Substitutions in a minibinder designed against a ParB/Sulfiredoxin domain-containing protein from Roseobacteraceae

Target sequence: MAVTGLPAFQPHVLYVDPHKIVQHTLEPHLSWVVWSALNLPRIVHQGFVLRLKYLLGRKGVFGGRWDLNSKPFTEREEYALIEDLNQSLPQYQNSIWYQQGEKAVSSKGVFAHKTETAHSTKELDAVFSDYLVPLLTSMKQEGYQQRPGADLPEGMIGRDGALIKTAHGTHRLAAAKVTGASGVFPIKVIGVHRLWLARILERQDGAAPAVIEQALQSIQERYQ

Starting design, 85 residues: MTEKEFFDKLDKKNVDYSDWEEEFKEYFSLLEKFKKTGKLNNKEAADFLALFFVIVNLLEDLPEFEDVLNENQSDIDDFLKKLLS

In silico complex, binder last:
């Protein structure tokens, strides 16, 4: 079986029902990134992450077992925090997440979550009132609204054709789920399992880009 | 293992590594440097480990290459012992 020599995978946006995206995993390189953060000198770790990101950006085709250990998306801590926040609205200050933020600001001088940081209660309120609360209210009232120039939530295709949520865009998917959002959710497929890609190319006649496009459209239909 | 031994084994099993040929050459260049000098600088160490990931990603689903992976893992383990000591 020729599971090597496959074409590079170009990212592709699918439009799906967010309620049908049920599994998540870390990207296959992230277990190595976590290991390197814990075990390598800081400068070596930083260089490793940069080089690995460059190498992965060339191909988008992944082997290994990353897709076999995917977990229900609703088991993510971020889901629970978004769910609690949604139940606390309009009083976001009563949410567990806000209270954790207050504690972090008072005890450590900073609250940080992904790209959001706050060094005071005023900045913490802004994270919630300007980002997290509008995310939830807009999702509930209007469904997913793509802003021009904004990035998209990301996912990958497992060996059996499953659409698996990866790390980027977790808040948006969680918001869609907890608000019961109607309408479509865009997810950028940033990579695929080597075995899936080999199977679709073996089974179908045609040029690789067209075969891949058709297979992704079939996945989109399954997830609508 | 040596660069030649690695490519010969891939060629014997008809593995197409053309997309990664230069990366694999860089990996073995760094491995040879480590074996000769006992050290890599921080950039070289980072690159060496990242290139090993590419080898694992290419071959780990191919059971006929378990010996190749194990041998390269052994070289990586020797490097890590030195780096972290």
């Amino acid at each position: 079986m020729a599971v090597t020599g496959l074409p590079a995978f170009q990212p592709h946006v699918l439009y799906v029902d967010p309620h049908k995206i049920v599994q998540h995993t870390l990207e296959p390189h992230l277990s190595w990134v976590v290991w390197s953060a814990l075990n390598l000198p800081r400068i070596v770790h930083q260089g490793f992450v940069l080089r690995l990101k460059y190498l992965l950006g060339r191909k988008g085709v992944f082997g290994g077992r990353w897709d076999l250990n995917s977990k229900p998306f609703t088991e993510r801590e971020e889901y629970a925090l978004i769910e609690d926040l949604n139940q606390s609205l309009p009083q976001y200050q009563n949410s567990i997440w806000y209270q954790q933020g207050e504690k972090a600001v008072s005890s450590k001088g900073v609250f940080a979550h992904k790209t959001e940081t706050a060094h005071s209660t005023k900045e913490l309120d802004a994270v919630f009132s300007d980002y997290l609360v509008p995310l939830l209210t807009s999702m509930k009232q209007e469904g997913y609204q793509q802003r021009p120039g904004a990035d998209l939530p990301e996912g990958m295709i497992g060996r059996d054709g499953a659409l698996i949520k990866t790390a980027h865009g977790t808040h948006r998917l969680a918001a869609a789920k907890v608000t019961g959002a109607s309408g479509v959710f865009p997810i950028k497929v940033i990579g695929v399992h080597r075995l899936w890609l080999a199977r679709i190319l073996e089974r179908q006649d045609g040029a690789a880009p067209a075969v891949i496009e058709q297979a992704l459209q079939s996945i989109q239909e399954r997830y609508q | 293992m040596t660069e030649k031994e690695f490519f010969d084994k891939l060629d014997k099993k008809n593995v197409d590594y053309s997309d990664w040929e230069e990366e694999f050459k860089e990996y073995f260049s760094l491995l040879e440097k480590f074996k000769k000098t006992g050290k890599l600088n921080n950039k070289e160490a980072a690159d060496f480990l990242a290139l090993f990931f590419v080898i694992v990603n290419l071959l780990e689903d191919l059971p006929e290459f378990e010996d190749v992976l194990n041998e390269n893992q052994s070289d990586i383990d020797d490097f890590l012992k030195k780096l972290l000591s």

The site centered on a helical stretch of the target carrying V44, F48, L52 and L55, edged by the basic R51, R58 and K59. It extended to W32, W35, R194 and the loop at T4 and G5. The binder covered it mainly with its third helix. All structures, and the effect of each substitution, were computed rather than measured. Each variant was built on the working design, the best one up to that point. Substituted positions are the binder's, and the residues they contact are the target's.

N42D altered a helix 3 asparagine that lay against I43 and V44. Relative to the working design, it probably bound about the same, and it was not kept. Aspartate, similar in size, reached both residues, so the added charge seemed to matter little.

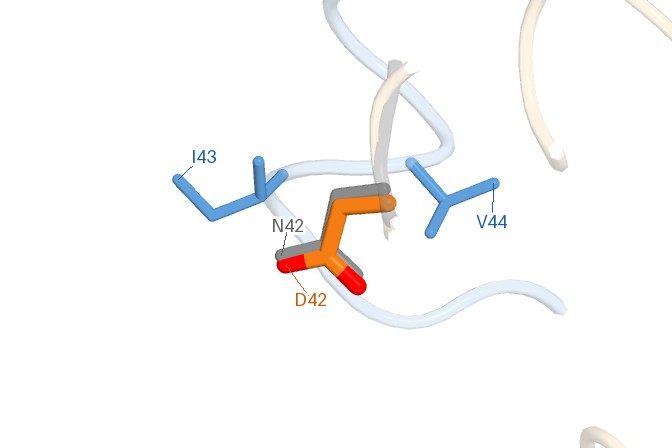
N42D beside target I43 and V44, with the old side chain gray, the new one orange and target residues blue. Dashes in these pictures mark polar contacts in a single prediction; only those that persist from model to model count as bonds in the text.

F52I replaced a helix 3 phenylalanine resting on W32. The predicted change in binding was a large decrease. The variant could not be placed reliably on the target, leaving its contacts unknown. A shorter, branched side chain may be a poor stand-in for the ring.

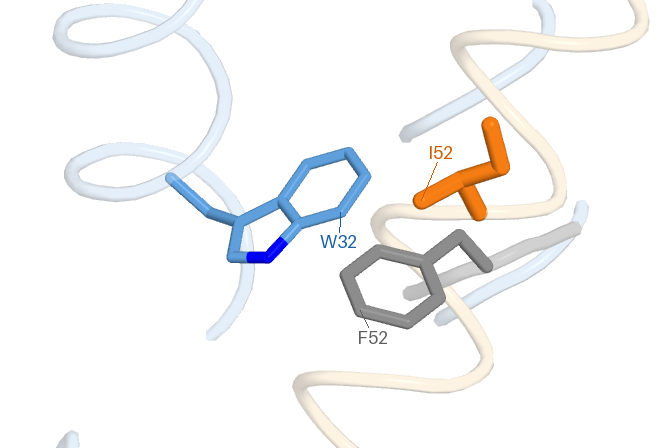
F52I with target W32.

L58E changed a helix 3 leucine that touched T4 and hydrogen-bonded to R194 through its backbone. Computationally, this variant bound better, and it became the working design. Glutamate formed a salt bridge with R194, and binder N57 gained a hydrogen bond to the backbone of target V61. Pairing with the arginine was the likely benefit.

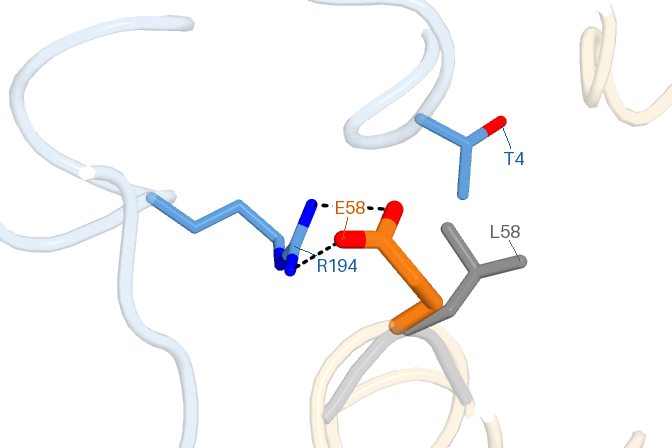
L58E with target T4 and R194.

E58K reversed the charge of the glutamate paired with R194. The predicted effect was unfavorable, and E58 stayed. Lysine put a positive charge beside the arginine, and binder V15 and D16 lost packing against target T4 and G5. Together, the two variants pointed to charge complementarity at position 58.

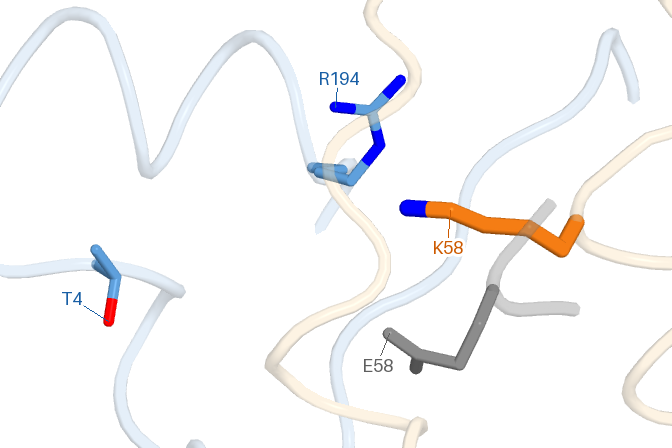
E58K with target T4 and R194.

N42L returned to the asparagine beside I43 and V44. Binding was probably unchanged, and the substitution was left out. Leucine met the same pair, so this position appeared indifferent to acidic, neutral polar or hydrophobic character.

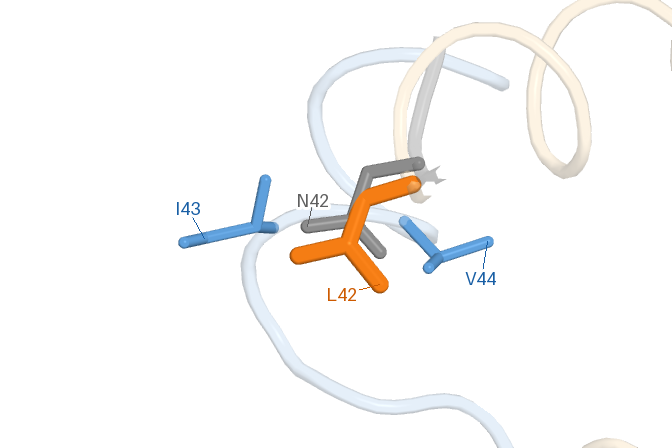
N42L with target I43 and V44.

A45K lengthened a helix 3 alanine that contacted V44. No real change in binding was predicted, and alanine remained. Lysine also lay against V44, perhaps with its flexible, charged end in solvent.

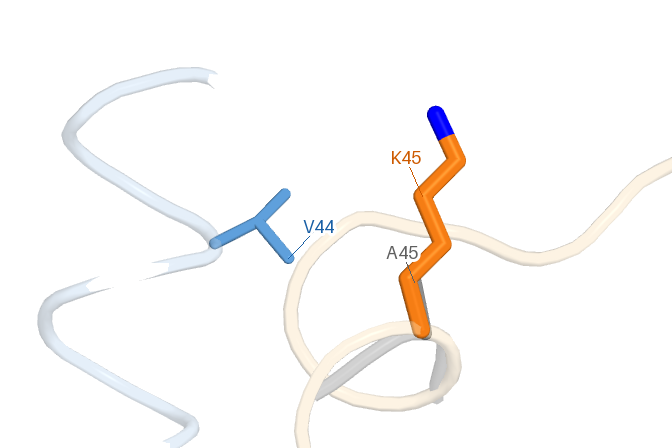
A45K with target V44.

L84Q replaced a helix 4 leucine that only grazed N39 and P41. Computationally, the variant bound comparably, and it was not adopted. Glutamine hydrogen-bonded to the N39 backbone, but a bond at the rim may do little more than replace one to water.

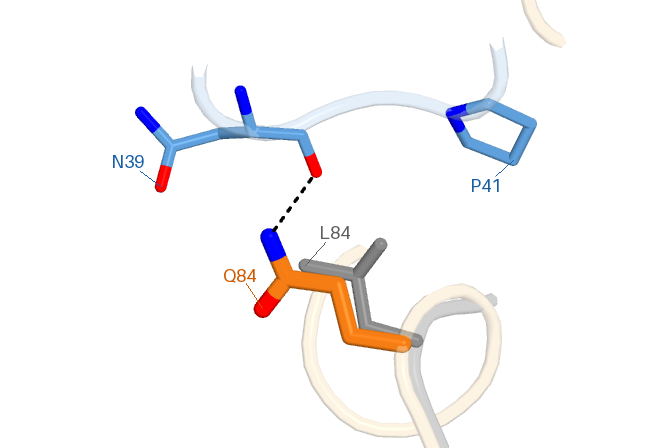
L84Q with target N39 and P41.

D16N neutralized a loop aspartate that lay on G5 and made backbone hydrogen bonds with T4 and G5. It had no appreciable predicted effect and was set aside. Asparagine still touched G5 without those bonds, suggesting that neither they nor the charge contributed much.

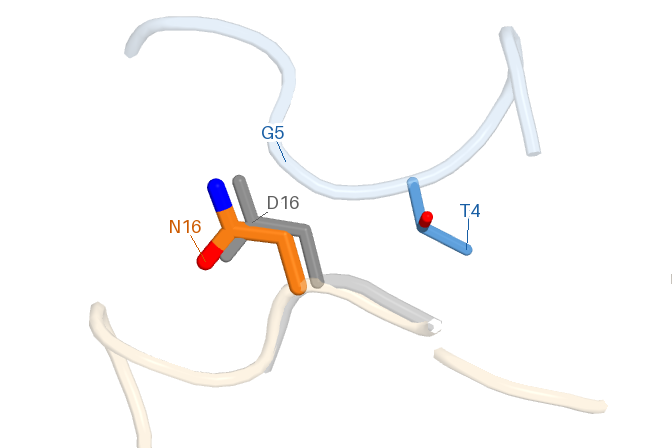
D16N with target T4 and G5.

V54A trimmed a helix 3 valine that sat against L55. This variant probably bound as well as the working design, which was retained. Alanine scarcely reached L55, while binder F53 gained contacts with target W35 and F48. Either the valine contact was minor or the repacking made up for it.

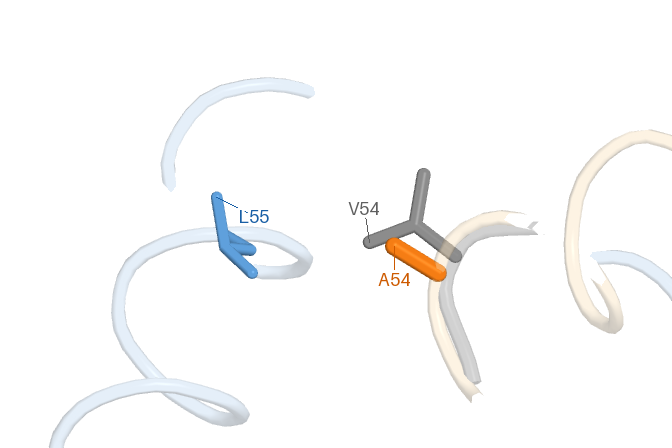
V54A with target L55.

F53E put an acid in place of a helix 3 phenylalanine nestled among H29, W32, L52 and L56. Predicted binding fell sharply. Glutamate kept only W32, the binder shifted, and its A45 and A46 came away from target V44. This largely hydrophobic pocket probably could not accommodate a charge in place of a ring.

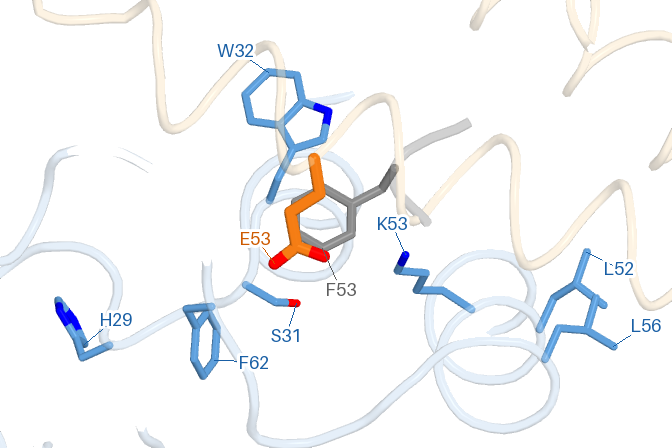
F53E with target H29, W32, L52 and L56 among the surrounding residues.

A46M enlarged a helix 3 alanine set against V44, G47 and F48. Computationally, binding was comparable, and the substitution was not carried forward. Methionine kept V44 and G47 and traded F48 for I43, so a flexible nonpolar chain apparently found room.

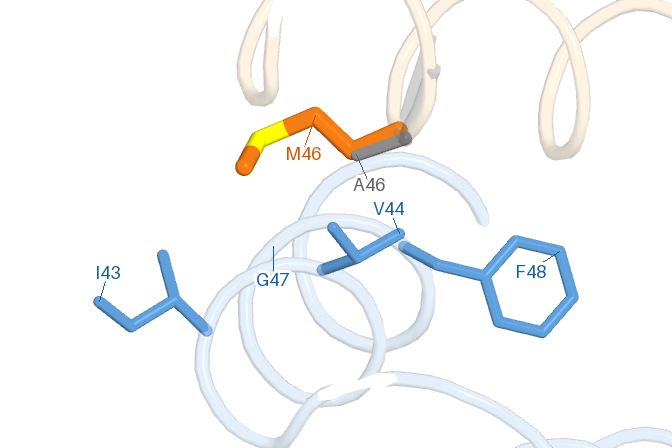
A46M with target I43, V44, G47 and F48.

A45S added a hydroxyl to the alanine next to V44. The predicted effect was neutral, and the working design stood. Serine preserved the contact, as lysine had, consistent with a partly exposed position.

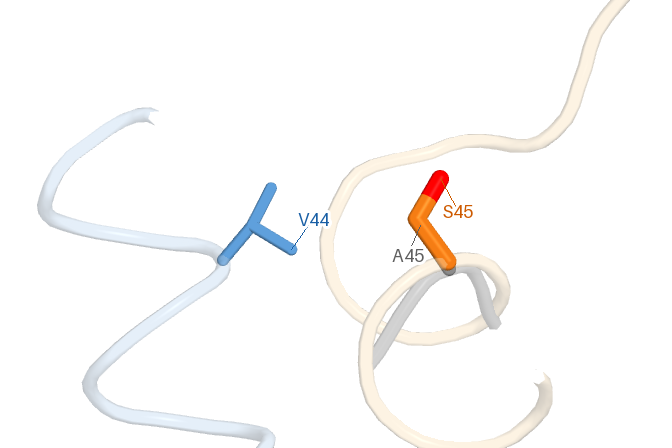
A45S with target V44.

F52I, removing the ring that rested on W32, was next tested in the E58 background. Relative to the working design, it probably bound far worse. Isoleucine made no persistent target contact, the binder moved, and its V15, D16 and W20 lost packing on target T4, G5 and L55, respectively. Such distant losses suggested that F52 helped set the binder's shape or orientation.

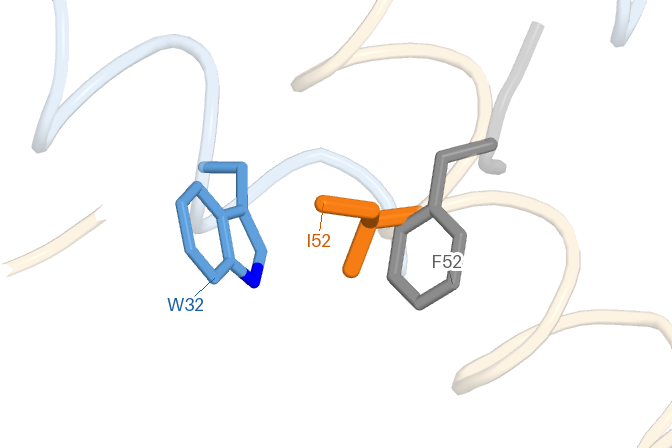
F52I in the E58 background, with target W32.

A45L placed a branched hydrophobic residue at the alanine touching V44. A decrease in binding was predicted, and it was rejected. Leucine still met V44, but binder F53 lost target H29 and binder V56 lost target W32. Since lysine and serine were tolerated, branched bulk may have been at fault, though the local contacts did not explain the result.

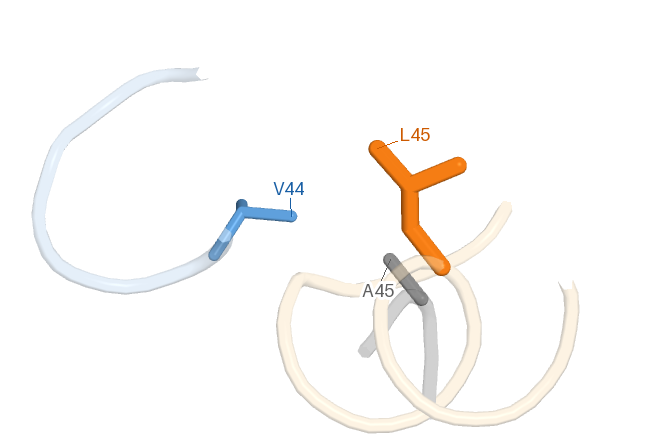
A45L with target V44.

V15F enlarged a loop valine that touched T4. Computationally, the variant compared favorably, and it became the working design, with E58 retained. The ring covered both T4 and G5, plausibly burying more of the target loop. Binder N57 gained contacts with target H29 and L56, but these had also appeared with the neutral A46M. Binder F52 lost its contact with target W32, so that contact alone was unlikely to explain the cost of F52I.

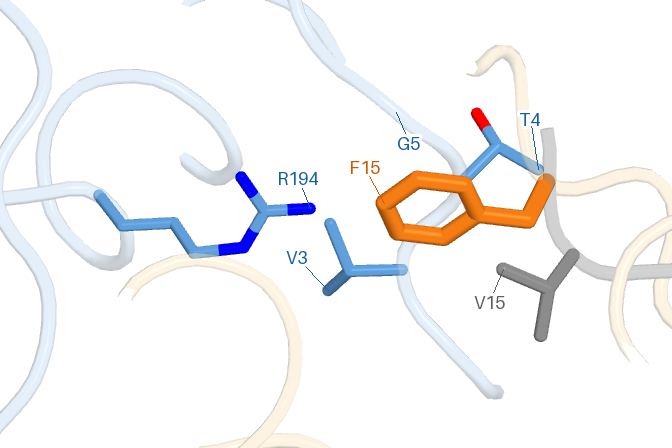
V15F with target V3, T4, G5 and R194.

A46S introduced a hydroxyl at the alanine facing V44, G47 and F48. The predicted effect was strongly unfavorable. Serine hydrogen-bonded to the backbone of V44 and F48, yet binder F15 lost target G5 and binder F53 lost target F48. With methionine tolerated earlier, polarity was a likelier problem than size, since the new bonds may not have repaid the cost of burying a hydroxyl.

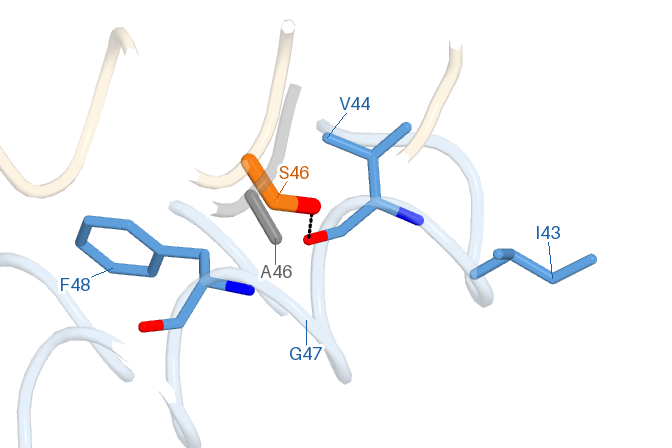
A46S with target I43, V44, G47 and F48.

A50G removed the methyl group of a helix 3 alanine seated against F48, R51 and L52. Binding was probably far weaker than in the working design. Glycine only brushed those residues and L55. It likely left a gap in the middle of the interface and may also have loosened the helix.

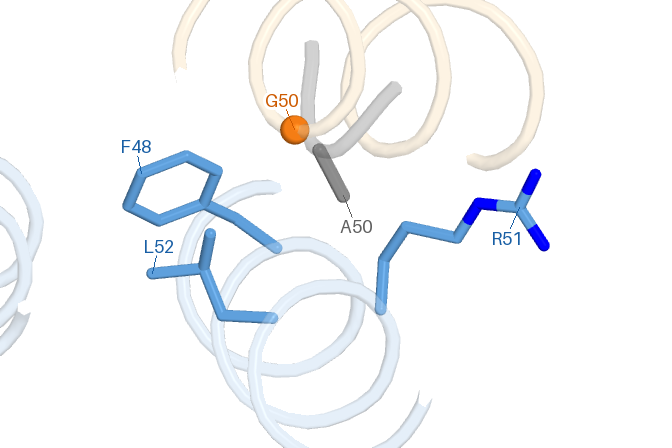
A50G with target F48, R51 and L52.

The best design overall was V15F/L58E. It was predicted to bind far better than the starting design, with a confidently modelled interface.

Final sequence: MTEKEFFDKLDKKNFDYSDWEEEFKEYFSLLEKFKKTGKLNNKEAADFLALFFVIVNELEDLPEFEDVLNENQSDIDDFLKKLLS

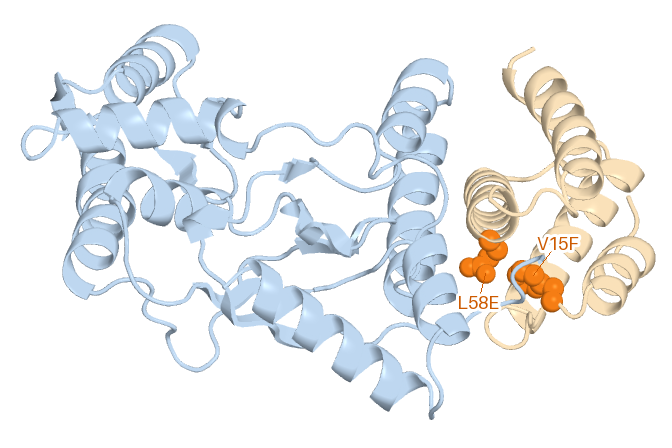
The final complex, with the target pale blue, the binder pale orange and the side chains that differ from the start as orange spheres.

For this target, the predictions favored a helix with a close-fitting nonpolar face. On the binder, that meant alanine at 50 against target F48, R51 and L52, and a nonpolar residue at 46 against target V44 and G47. Phenylalanine was preferred at 52 and at 53, the latter finally lying against target W32, W35 and F48. Away from this core, the predictions favored phenylalanine at binder position 15 over target T4 and G5, and glutamate at 58 opposite target R194. Binder D19, E23, E26 and D47 also paired with the target's basic edge, although they were never varied.

Binder positions 16, 42, 54 and 84 tolerated the substitutions tried without predicted gain, and 45 accepted lysine or serine. The predictions argued against serine at 46, glycine at 50, isoleucine at 52, an acid at 53, leucine at 45 and a positive charge facing target R194.